Side-chain swaps in an antibody against a Trp-rich protein

The target is a bacterial TIGR02450 family Trp-rich protein: MRQRPRSRITPPRPPRPPNRFSRLKLPGSKWTALQPQNQEKHFVVHDWVETQSEELEIEAIQSHRFYKIHWKALKNADKWQMGWH

The starting antibody Fv, numbered sequentially along each chain: VH: EVQLVESGGGLVQPGGSLRLSCVASGFTFSKSQMNWVRQAPGKGLEWLSYIFPYGNETYYADSVKGRFTISRDNAKNSMYLQMNSLRAEDTAVYYCVRADIFEVDDVKVEVLASWGQGTLVTVSS VL: DIVMTQSPLSLPVTPGEPASISCRSSQSLLNDVINLLDWYLQKPGQSPQLLIYLASNRFSGVPDRFSGSGSGTDFTLKISRVEAEDVGVYYCMQSIDFYTFGQGTRLEIK

Co-folded model of the target and the binder:
């Protein structure tokens, strides 16, 4: 029987239905991080890292810092919401 | 060789409107975040607004929100600032500013690096 | 809202002497491993020009007598030997939450 490691004292948020969107409309789209890190809440999707890439380059609009994410990460509605809220 | 040229400044009465323009050259305008920053005579710098290259999304400082509108026309390499309901405290030199992308230790960040020469707006009775 | 406070507000210097300008923010500007703090110089009659980005990196063409340091909430711009061309108003700017400038430090030759 596998022991569960100790981790968080706060439970995760309940699951939500996945976000639905068109991959072709991802460049220029707006997103809100629901569990922000570095206090970075609002993001914009720039472009695919390269032709046929599955990674996107995104920018946190408050800090102006860029990140790379897999496009499927935006499907997680516990972490991402479409638009700036 | 980046060039940013503001125009449209002048004298306007309180409550009036004015539209500023910025014409850009020497870079890919359609991929650049563009900003307006102002400086009242003898005072410091105040960031006002930016417009994002993808989606043309905008954000405003509280001091101008609801009165000023930033816009861009990528076909003309131009950015605009529509200023309505002008007040005496809006008297300033208005600068067009391009954000450039810098990378330090594998971290990419936009930095306000290219500034125009500014255009003077005077709001006076 | 982030408040940026510079000191001194007026800095008379003798040419050839060092100068130091302090910038303090009301909140930490440290984003993971980088400090989102930039320095600008506005020479008389000119638009602002970038000097230092991300706390300590000299912009292209900026002489090496300019250096930036600090982390978190306290930052310093140093000029090792002031020259007449360094006259103007120096601004720090936070960029962790949009943009806010300090009130400026006027550097003048005695």
């Amino acid at each position: 029987m596998r022991q569960r490691p100790r981790s968080r004292i706060t439970p995760p948020r309940p699951p939500r239905p996945p976000n639905r969107f068109s991959r072709l409309k991802l460049p220029g789209s707006k997103w809100t991080a629901l569990q922000p890190q570095n206090q970075e809440k609002h993001f914009v999707v720039h472009d695919w890292v390269e032709t046929q890439s599955e990674e996107l380059e995104i920018e946190a609009i408050q800090s102006h810092r860029f990140y790379k994410i897999h496009w499927k990460a935006l499907k997680n509605a516990d972490k991402w919401q479409m638009g700036w809220h | 060789e980046v060039q940013l040229v503001e125009s449209g400044g002048g004298l306007v009465q309180p409550g009036g409107s004015l539209r500023l323009s910025c014409v850009a050259s020497g870079f890919t305008f359609s991929k650049s975040q563009m900003n307006w920053v102002r400086q009242a005579p003898g005072k410091g710098l105040e960031w006002l607004s930016y417009i994002f290259p993808y989606g043309n999304e905008t954000y405003y400082a509280d001091s101008v929100k609801g009165r000023f509108t930033i816009s861009r026309d990528n076909a003309k390499n131009s950015m605009y600032l529509q200023m309505n309901s002008l007040r005496a405290e809006d008297t300033a030199v208005y600068y067009c500013v391009r954000a450039d992308i810098f990378e330090v230790d594998d971290v990419k960040v936009e930095v306000l690096a290219s500034w125009g020469q500014g255009t003077l707006v005077t709001v006076s009775s | 809202d982030i408040v940026m406070t510079q000191s001194p507000l007026s800095l008379p210097v003798t040419p050839g002497e060092p100068a130091s300008i302090s910038c303090r923010s009301s909140q930490s500007l440290l984003n993971d491993v980088i400090n989102l703090l930039d320095w600008y110089l506005q020479k008389p009659g000119q638009s602002p020009q970038l000097l230092i980005y991300l706390a300590s990196n000299r912009f292209s063409g900026v002489p090496d007598r300019f250096s930036g340091s600090g982390s978190g909430t306290d930052f310093t711009l140093k000029i090792s030997r002031v020259e007449a061309e360094d006259v103007g108003v120096y601004y720090c700017m936070q960029s962790i939450d949009f943009y806010t400038f300090g009130q400026g430090t006027r550097l003048e030759i005695k």

All structures and binding effects here are computed, not observed.

Q: Heavy-chain Tyr54 rests against the target's His46, and heavy-chain Ile101 against its Phe66. Do valine in place of Tyr54 and threonine in place of Ile101 improve predicted binding?

A: No, a large regression, with no reliable placement on the target. Both swaps shrink a contacting side chain, and either could be responsible.

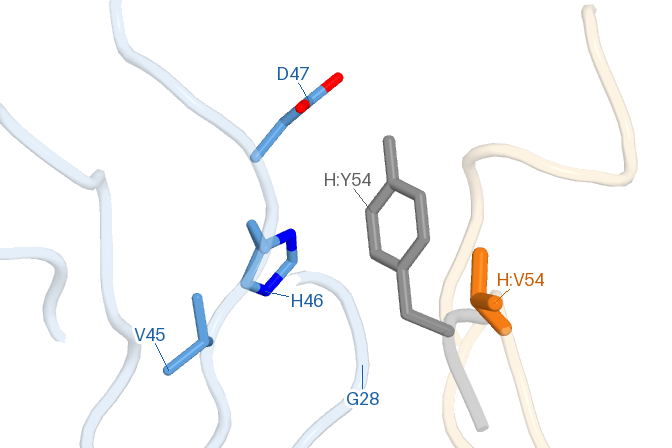
Valine in place of heavy-chain Tyr54, overlaid on the earlier pose near the target's His46, with the old side chain gray, the new orange and target residues blue. These views use one predicted model apiece and draw its polar contacts as dashes; some don't hold up in repeat predictions, and the text doesn't count them.

Q: Does serine in place of heavy-chain Tyr54, the neighbor of the target's His46, do anything to predicted binding?

A: Yes, it weakens it greatly, again leaving the pose uncertain. This lone swap suggests that His46 needs a broad ring beside it.

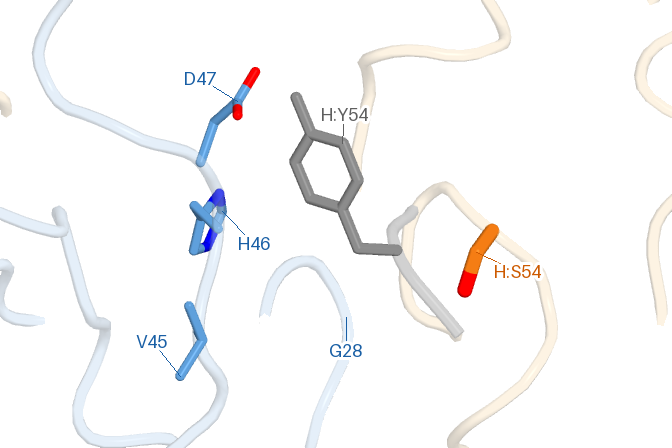
Serine in place of heavy-chain Tyr54, overlaid on the earlier pose near the target's His46.

Q: Heavy-chain Val107, in CDR-H3, leans on the target's Arg65. With lysine in place of Val107, how does predicted binding stack up against the running best, still the starting design?

A: Far behind it, without a dependable pose. Lysine's positive charge probably repels the arginine.

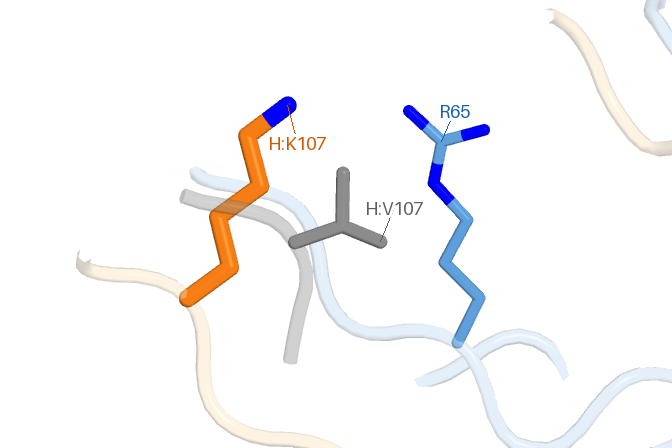
Lysine in place of heavy-chain Val107, overlaid on the earlier pose beside the target's Arg65.

Q: Heavy-chain Glu57 touches the target's Trp84 and forms a salt bridge with its Lys30. Heavy-chain Glu110 lies against the target's Phe66 and like-charged Glu59, with a backbone hydrogen bond to His64. Do tyrosine in place of Glu57 and arginine in place of Glu110 improve predicted binding?

A: Yes, an improvement, and this becomes the running best. Tyr57 gives up the salt bridge but spreads across the target's Lys30, Val44 and Trp84 and hydrogen-bonds to the Gly28 backbone. Arg110 keeps the backbone bond and forms a salt bridge with Glu59. Heavy-chain Tyr50 also meets the target's His64, and heavy-chain Tyr54 hydrogen-bonds to its His46. Broader contact and relieved repulsion may both help, but their shares cannot be separated.

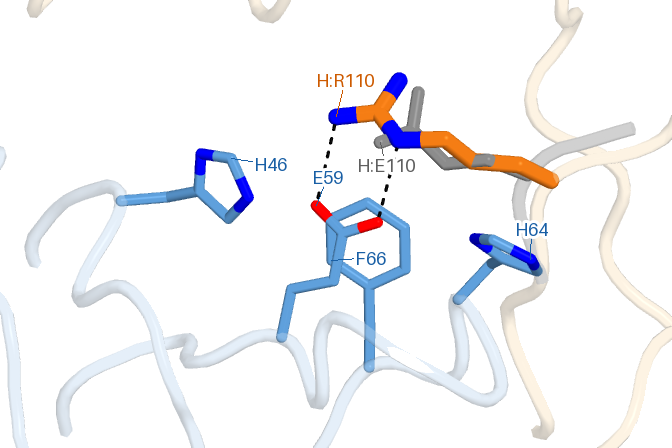
Arginine in place of heavy-chain Glu110, with the target's Glu59, His64 and Phe66.

Q: Light-chain Asp97, in CDR-L3, hydrogen-bonds to the target's Gln62. Does asparagine in place of Asp97 do anything to predicted binding?

A: Yes, it strengthens it, and the swap joins the running best. Asparagine makes the same hydrogen bond, so the contacts do not explain the gain. An uncharged group may be easier to draw out of water.

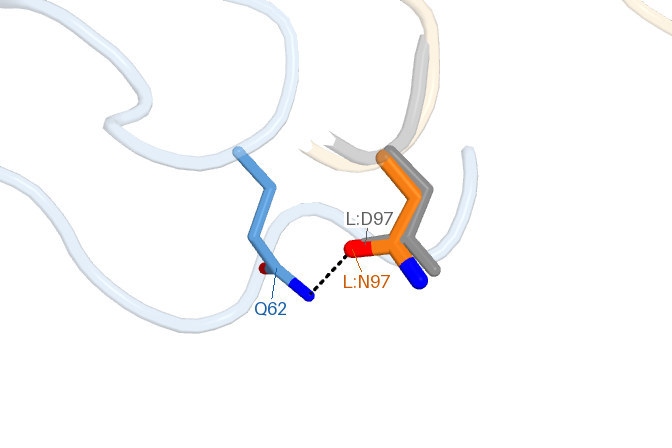
Asparagine in place of light-chain Asp97, beside the target's Gln62.

Q: Heavy-chain Tyr59 lies against the target's Ile61 and Trp84. With asparagine in place of Tyr59, how does predicted binding compare with the running best?

A: Roughly level, so tyrosine stays. Asparagine only grazes Ile61, suggesting that the ring's contacts add little.

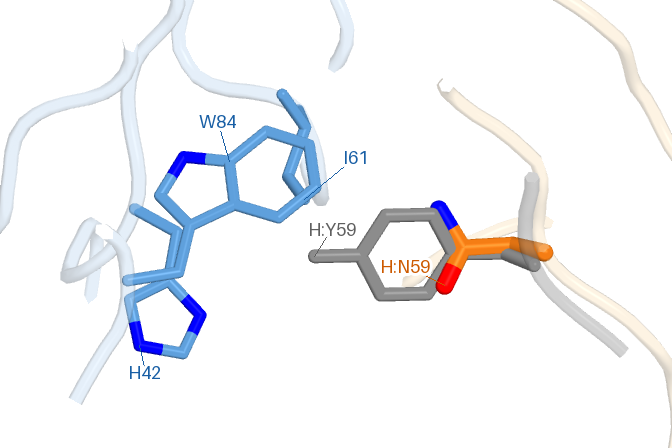
Asparagine in place of heavy-chain Tyr59, near the target's Ile61 and Trp84.

Q: Heavy-chain Val109 now sits against the target's Arg65. Does aspartate in place of Val109 improve predicted binding?

A: No, a large regression. Aspartate touches the target's His64 and hydrogen-bonds to the Arg65 backbone, but forms no salt bridge. Light-chain Asp32 loses its salt bridge to Arg65, and heavy-chain Arg110 its backbone bond to His64. A charge at this nonpolar position seems to unsettle its neighbors.

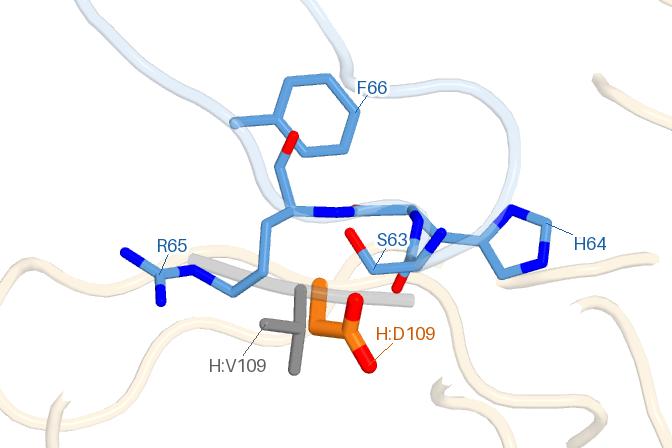
Aspartate in place of heavy-chain Val109, with the target's His64 and Arg65.

Q: Heavy-chain Arg110 pairs with the target's Glu59 and contacts His64 and Phe66. Light-chain Asn31 touches the target's Asn38 and hydrogen-bonds to Glu40 and Arg65. Do histidine in place of Arg110 and tyrosine in place of Asn31 do anything to predicted binding?

A: Yes, they weaken it sharply, and no trustworthy pose emerges. Histidine is shorter and mostly uncharged, while tyrosine may crowd a polar site. Either could do the damage.

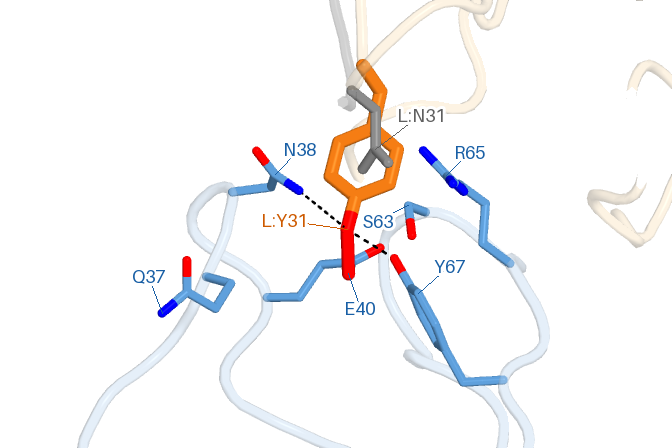
Tyrosine in place of light-chain Asn31, with the target's Asn38, Glu40 and Arg65.

Q: Light-chain Ile96 just brushes the target's Gln62 and Ser63. With phenylalanine in place of Ile96, how does predicted binding stack up against the running best?

A: Ahead of it, so the swap is carried forward. The ring reaches the target's Asn38 and Gln39, and light-chain Asn31 and Asp32 gain hydrogen bonds to Asn38. Engaging this target loop apparently outweighs losing the hydrogen bond from light-chain Asn97 to Gln62.

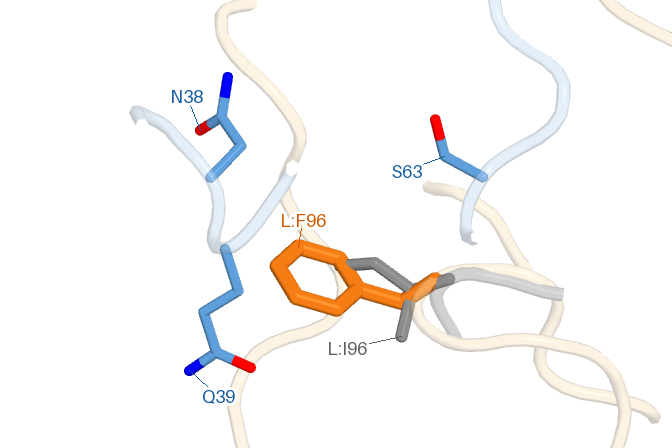
Phenylalanine in place of light-chain Ile96, with the target's Asn38 and Gln39.

Q: Heavy-chain Val109 contacts the target's Arg65, while light-chain Asp32 forms a salt bridge with that arginine and hydrogen-bonds to Asn38. Do isoleucine in place of Val109 and asparagine in place of Asp32 improve predicted binding?

A: No, it is about the same, and neither is kept. Isoleucine holds the Arg65 contact, and heavy-chain Tyr57 eases off the target's Gly28. Asn32 loses the salt bridge but adds a backbone hydrogen bond to Asn38, which may compensate.

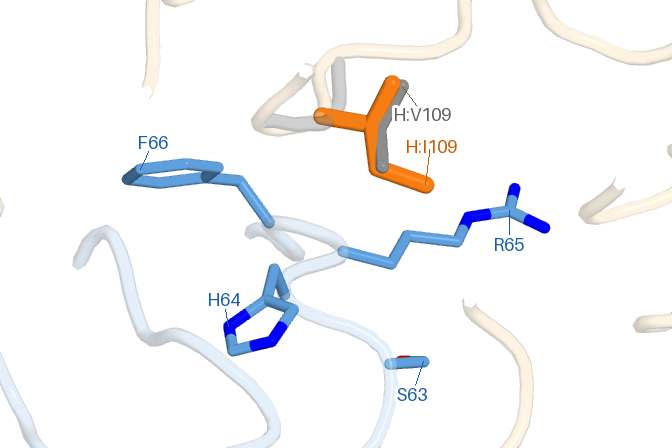
Isoleucine in place of heavy-chain Val109, with the target's Ser63, His64, Arg65 and Phe66.

Q: Does isoleucine in place of heavy-chain Val109, against the target's Arg65, do anything to predicted binding by itself?

A: Not really, it's neutral, and valine stays. The contact persists, so either branched nonpolar residue seems to serve. This also suggests that the preceding light-chain swap matters little.

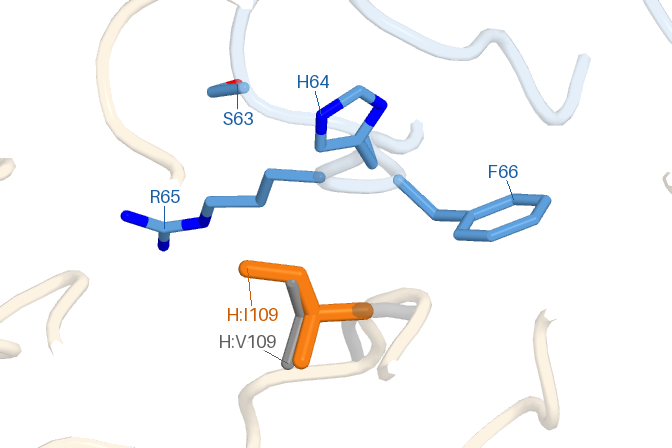
Isoleucine in place of heavy-chain Val109 alone, near the target's His64 and Arg65.

Q: Light-chain Ser95 now only skims the target's Gln62 and Ser63. With alanine in place of Ser95, how does predicted binding compare with the running best?

A: Roughly level, so serine remains. Alanine's contact is just as faint, and the hydroxyl appears dispensable.

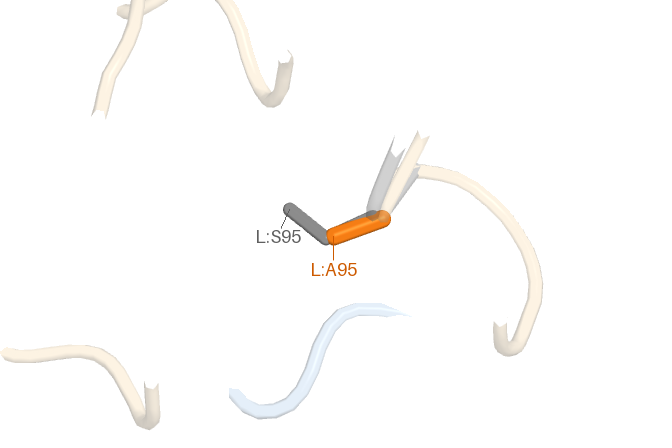
Alanine in place of light-chain Ser95, with no target residue close enough to draw.

Q: Heavy-chain Asp106 has no lasting contact with the target. Does threonine in place of Asp106 improve predicted binding?

A: No, it is neither better nor worse, and aspartate stays. Threonine makes no consistent contact either, which probably explains the indifference.

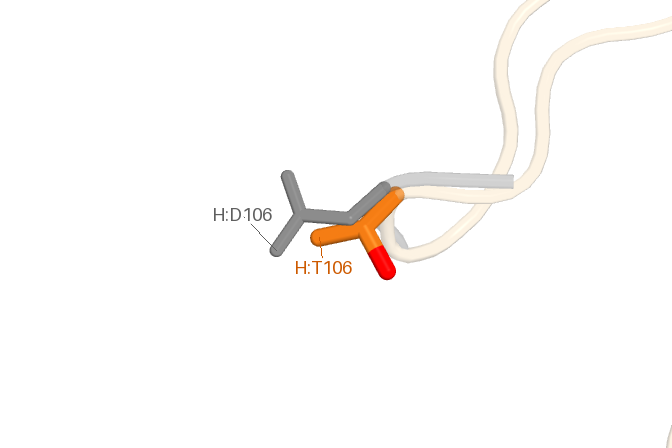
Threonine in place of heavy-chain Asp106, with no target residue close enough to draw.

Q: Heavy-chain Tyr57 covers the target's Gly28, Lys30, Val44 and Trp84 and hydrogen-bonds to the Gly28 backbone. Heavy-chain Arg110 pairs with the target's Glu59. Do tryptophan in place of Tyr57 and lysine in place of Arg110 do anything to predicted binding?

A: Yes, they weaken it, and both are dropped. Tryptophan covers the same patch without the hydrogen bond, while lysine preserves arginine's contacts. Heavy-chain Tyr54 stops resting on the target's His46, though light-chain Asn97 regains its bond to Gln62. The losses hint at tryptophan, but neither swap is tested alone.

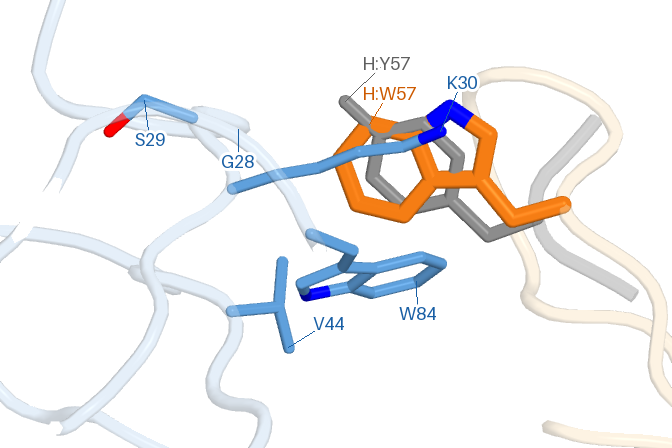
Tryptophan in place of heavy-chain Tyr57, with the target's Gly28, Lys30, Val44 and Trp84.

Q: Heavy-chain Gln33, in CDR-H1, grazes the target's Glu59 and His64. With threonine in place of Gln33, how does predicted binding stack up against the running best?

A: Roughly level, so glutamine stays. Threonine falls out of regular contact, and heavy-chain Tyr57 loosens against the target's Gly28. Both losses appear unimportant.

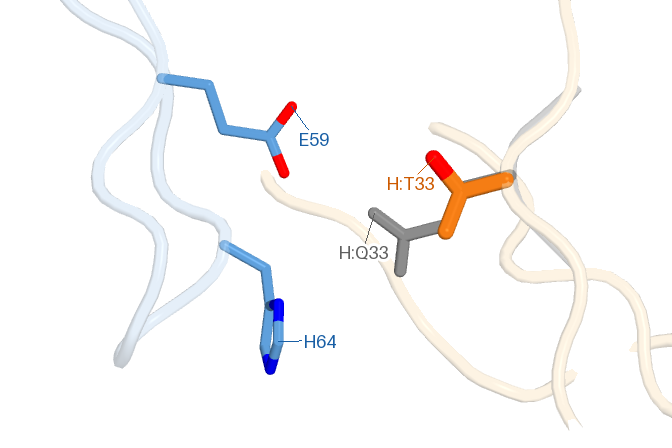
Threonine in place of heavy-chain Gln33, near the target's Glu59 and His64.

Q: Heavy-chain Phe52 nestles against the target's Val44, His46, Glu59 and Ile61. Does leucine in place of Phe52 improve predicted binding?

A: No, it is about the same, and phenylalanine remains. Leucine makes only faint contact, but heavy-chain Tyr54 gains a hydrogen bond to the target's His46 backbone and heavy-chain Val109 meets His64, perhaps offsetting the loss.

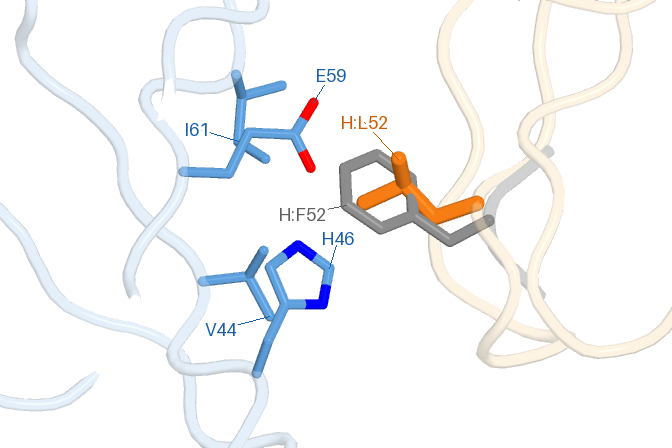
Leucine in place of heavy-chain Phe52, with the target's Val44, His46, Glu59 and Ile61.

The best design overall carries heavy-chain Tyr57 and Arg110 with light-chain Phe96 and Asn97. It has a confidently modelled interface and is predicted to bind far better than the start.

Its sequence is: VH: EVQLVESGGGLVQPGGSLRLSCVASGFTFSKSQMNWVRQAPGKGLEWLSYIFPYGNYTYYADSVKGRFTISRDNAKNSMYLQMNSLRAEDTAVYYCVRADIFEVDDVKVRVLASWGQGTLVTVSS VL: DIVMTQSPLSLPVTPGEPASISCRSSQSLLNDVINLLDWYLQKPGQSPQLLIYLASNRFSGVPDRFSGSGSGTDFTLKISRVEAEDVGVYYCMQSFNFYTFGQGTRLEIK

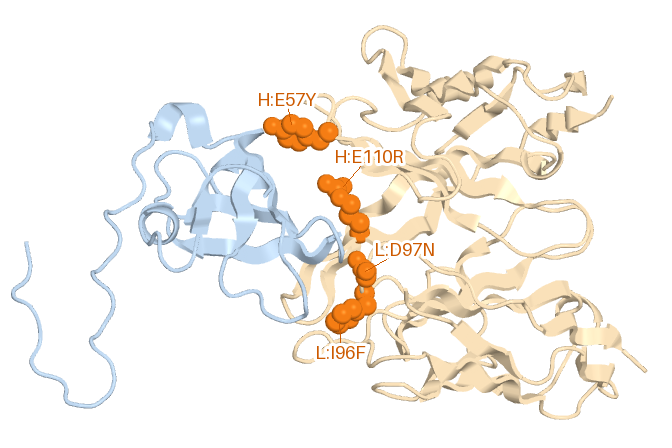
The final complex, with the target pale blue, the antibody pale orange and side chains that differ from the start as orange spheres.

The predictions favor a binder that grips the target from Ile61 to Phe66, with backbone hydrogen bonds from heavy-chain Lys108 and Arg110 and light-chain Phe98. They favor tyrosine at heavy-chain 54 beside the target's His46 and, as a pair, tyrosine at heavy-chain 57 near its Gly28 and Trp84 with arginine at heavy-chain 110 opposite its Glu59. Nonpolar side chains suit heavy-chain 107 and 109 along the target's Arg65. Light-chain 96 prefers a ring that reaches the target's Asn38 and Gln39, and light-chain 97 a neutral amide beside its Gln62.

On the heavy chain, the predictions argue against shrinking Tyr54 or introducing lysine at 107 or aspartate at 109. Heavy-chain Ile101 and light-chain Asn31 warrant caution, having changed only in paired designs that fall far behind. Heavy-chain 33, 52, 59 and 106 and light-chain 32 and 95 tolerate the swaps tried, without predicted gain.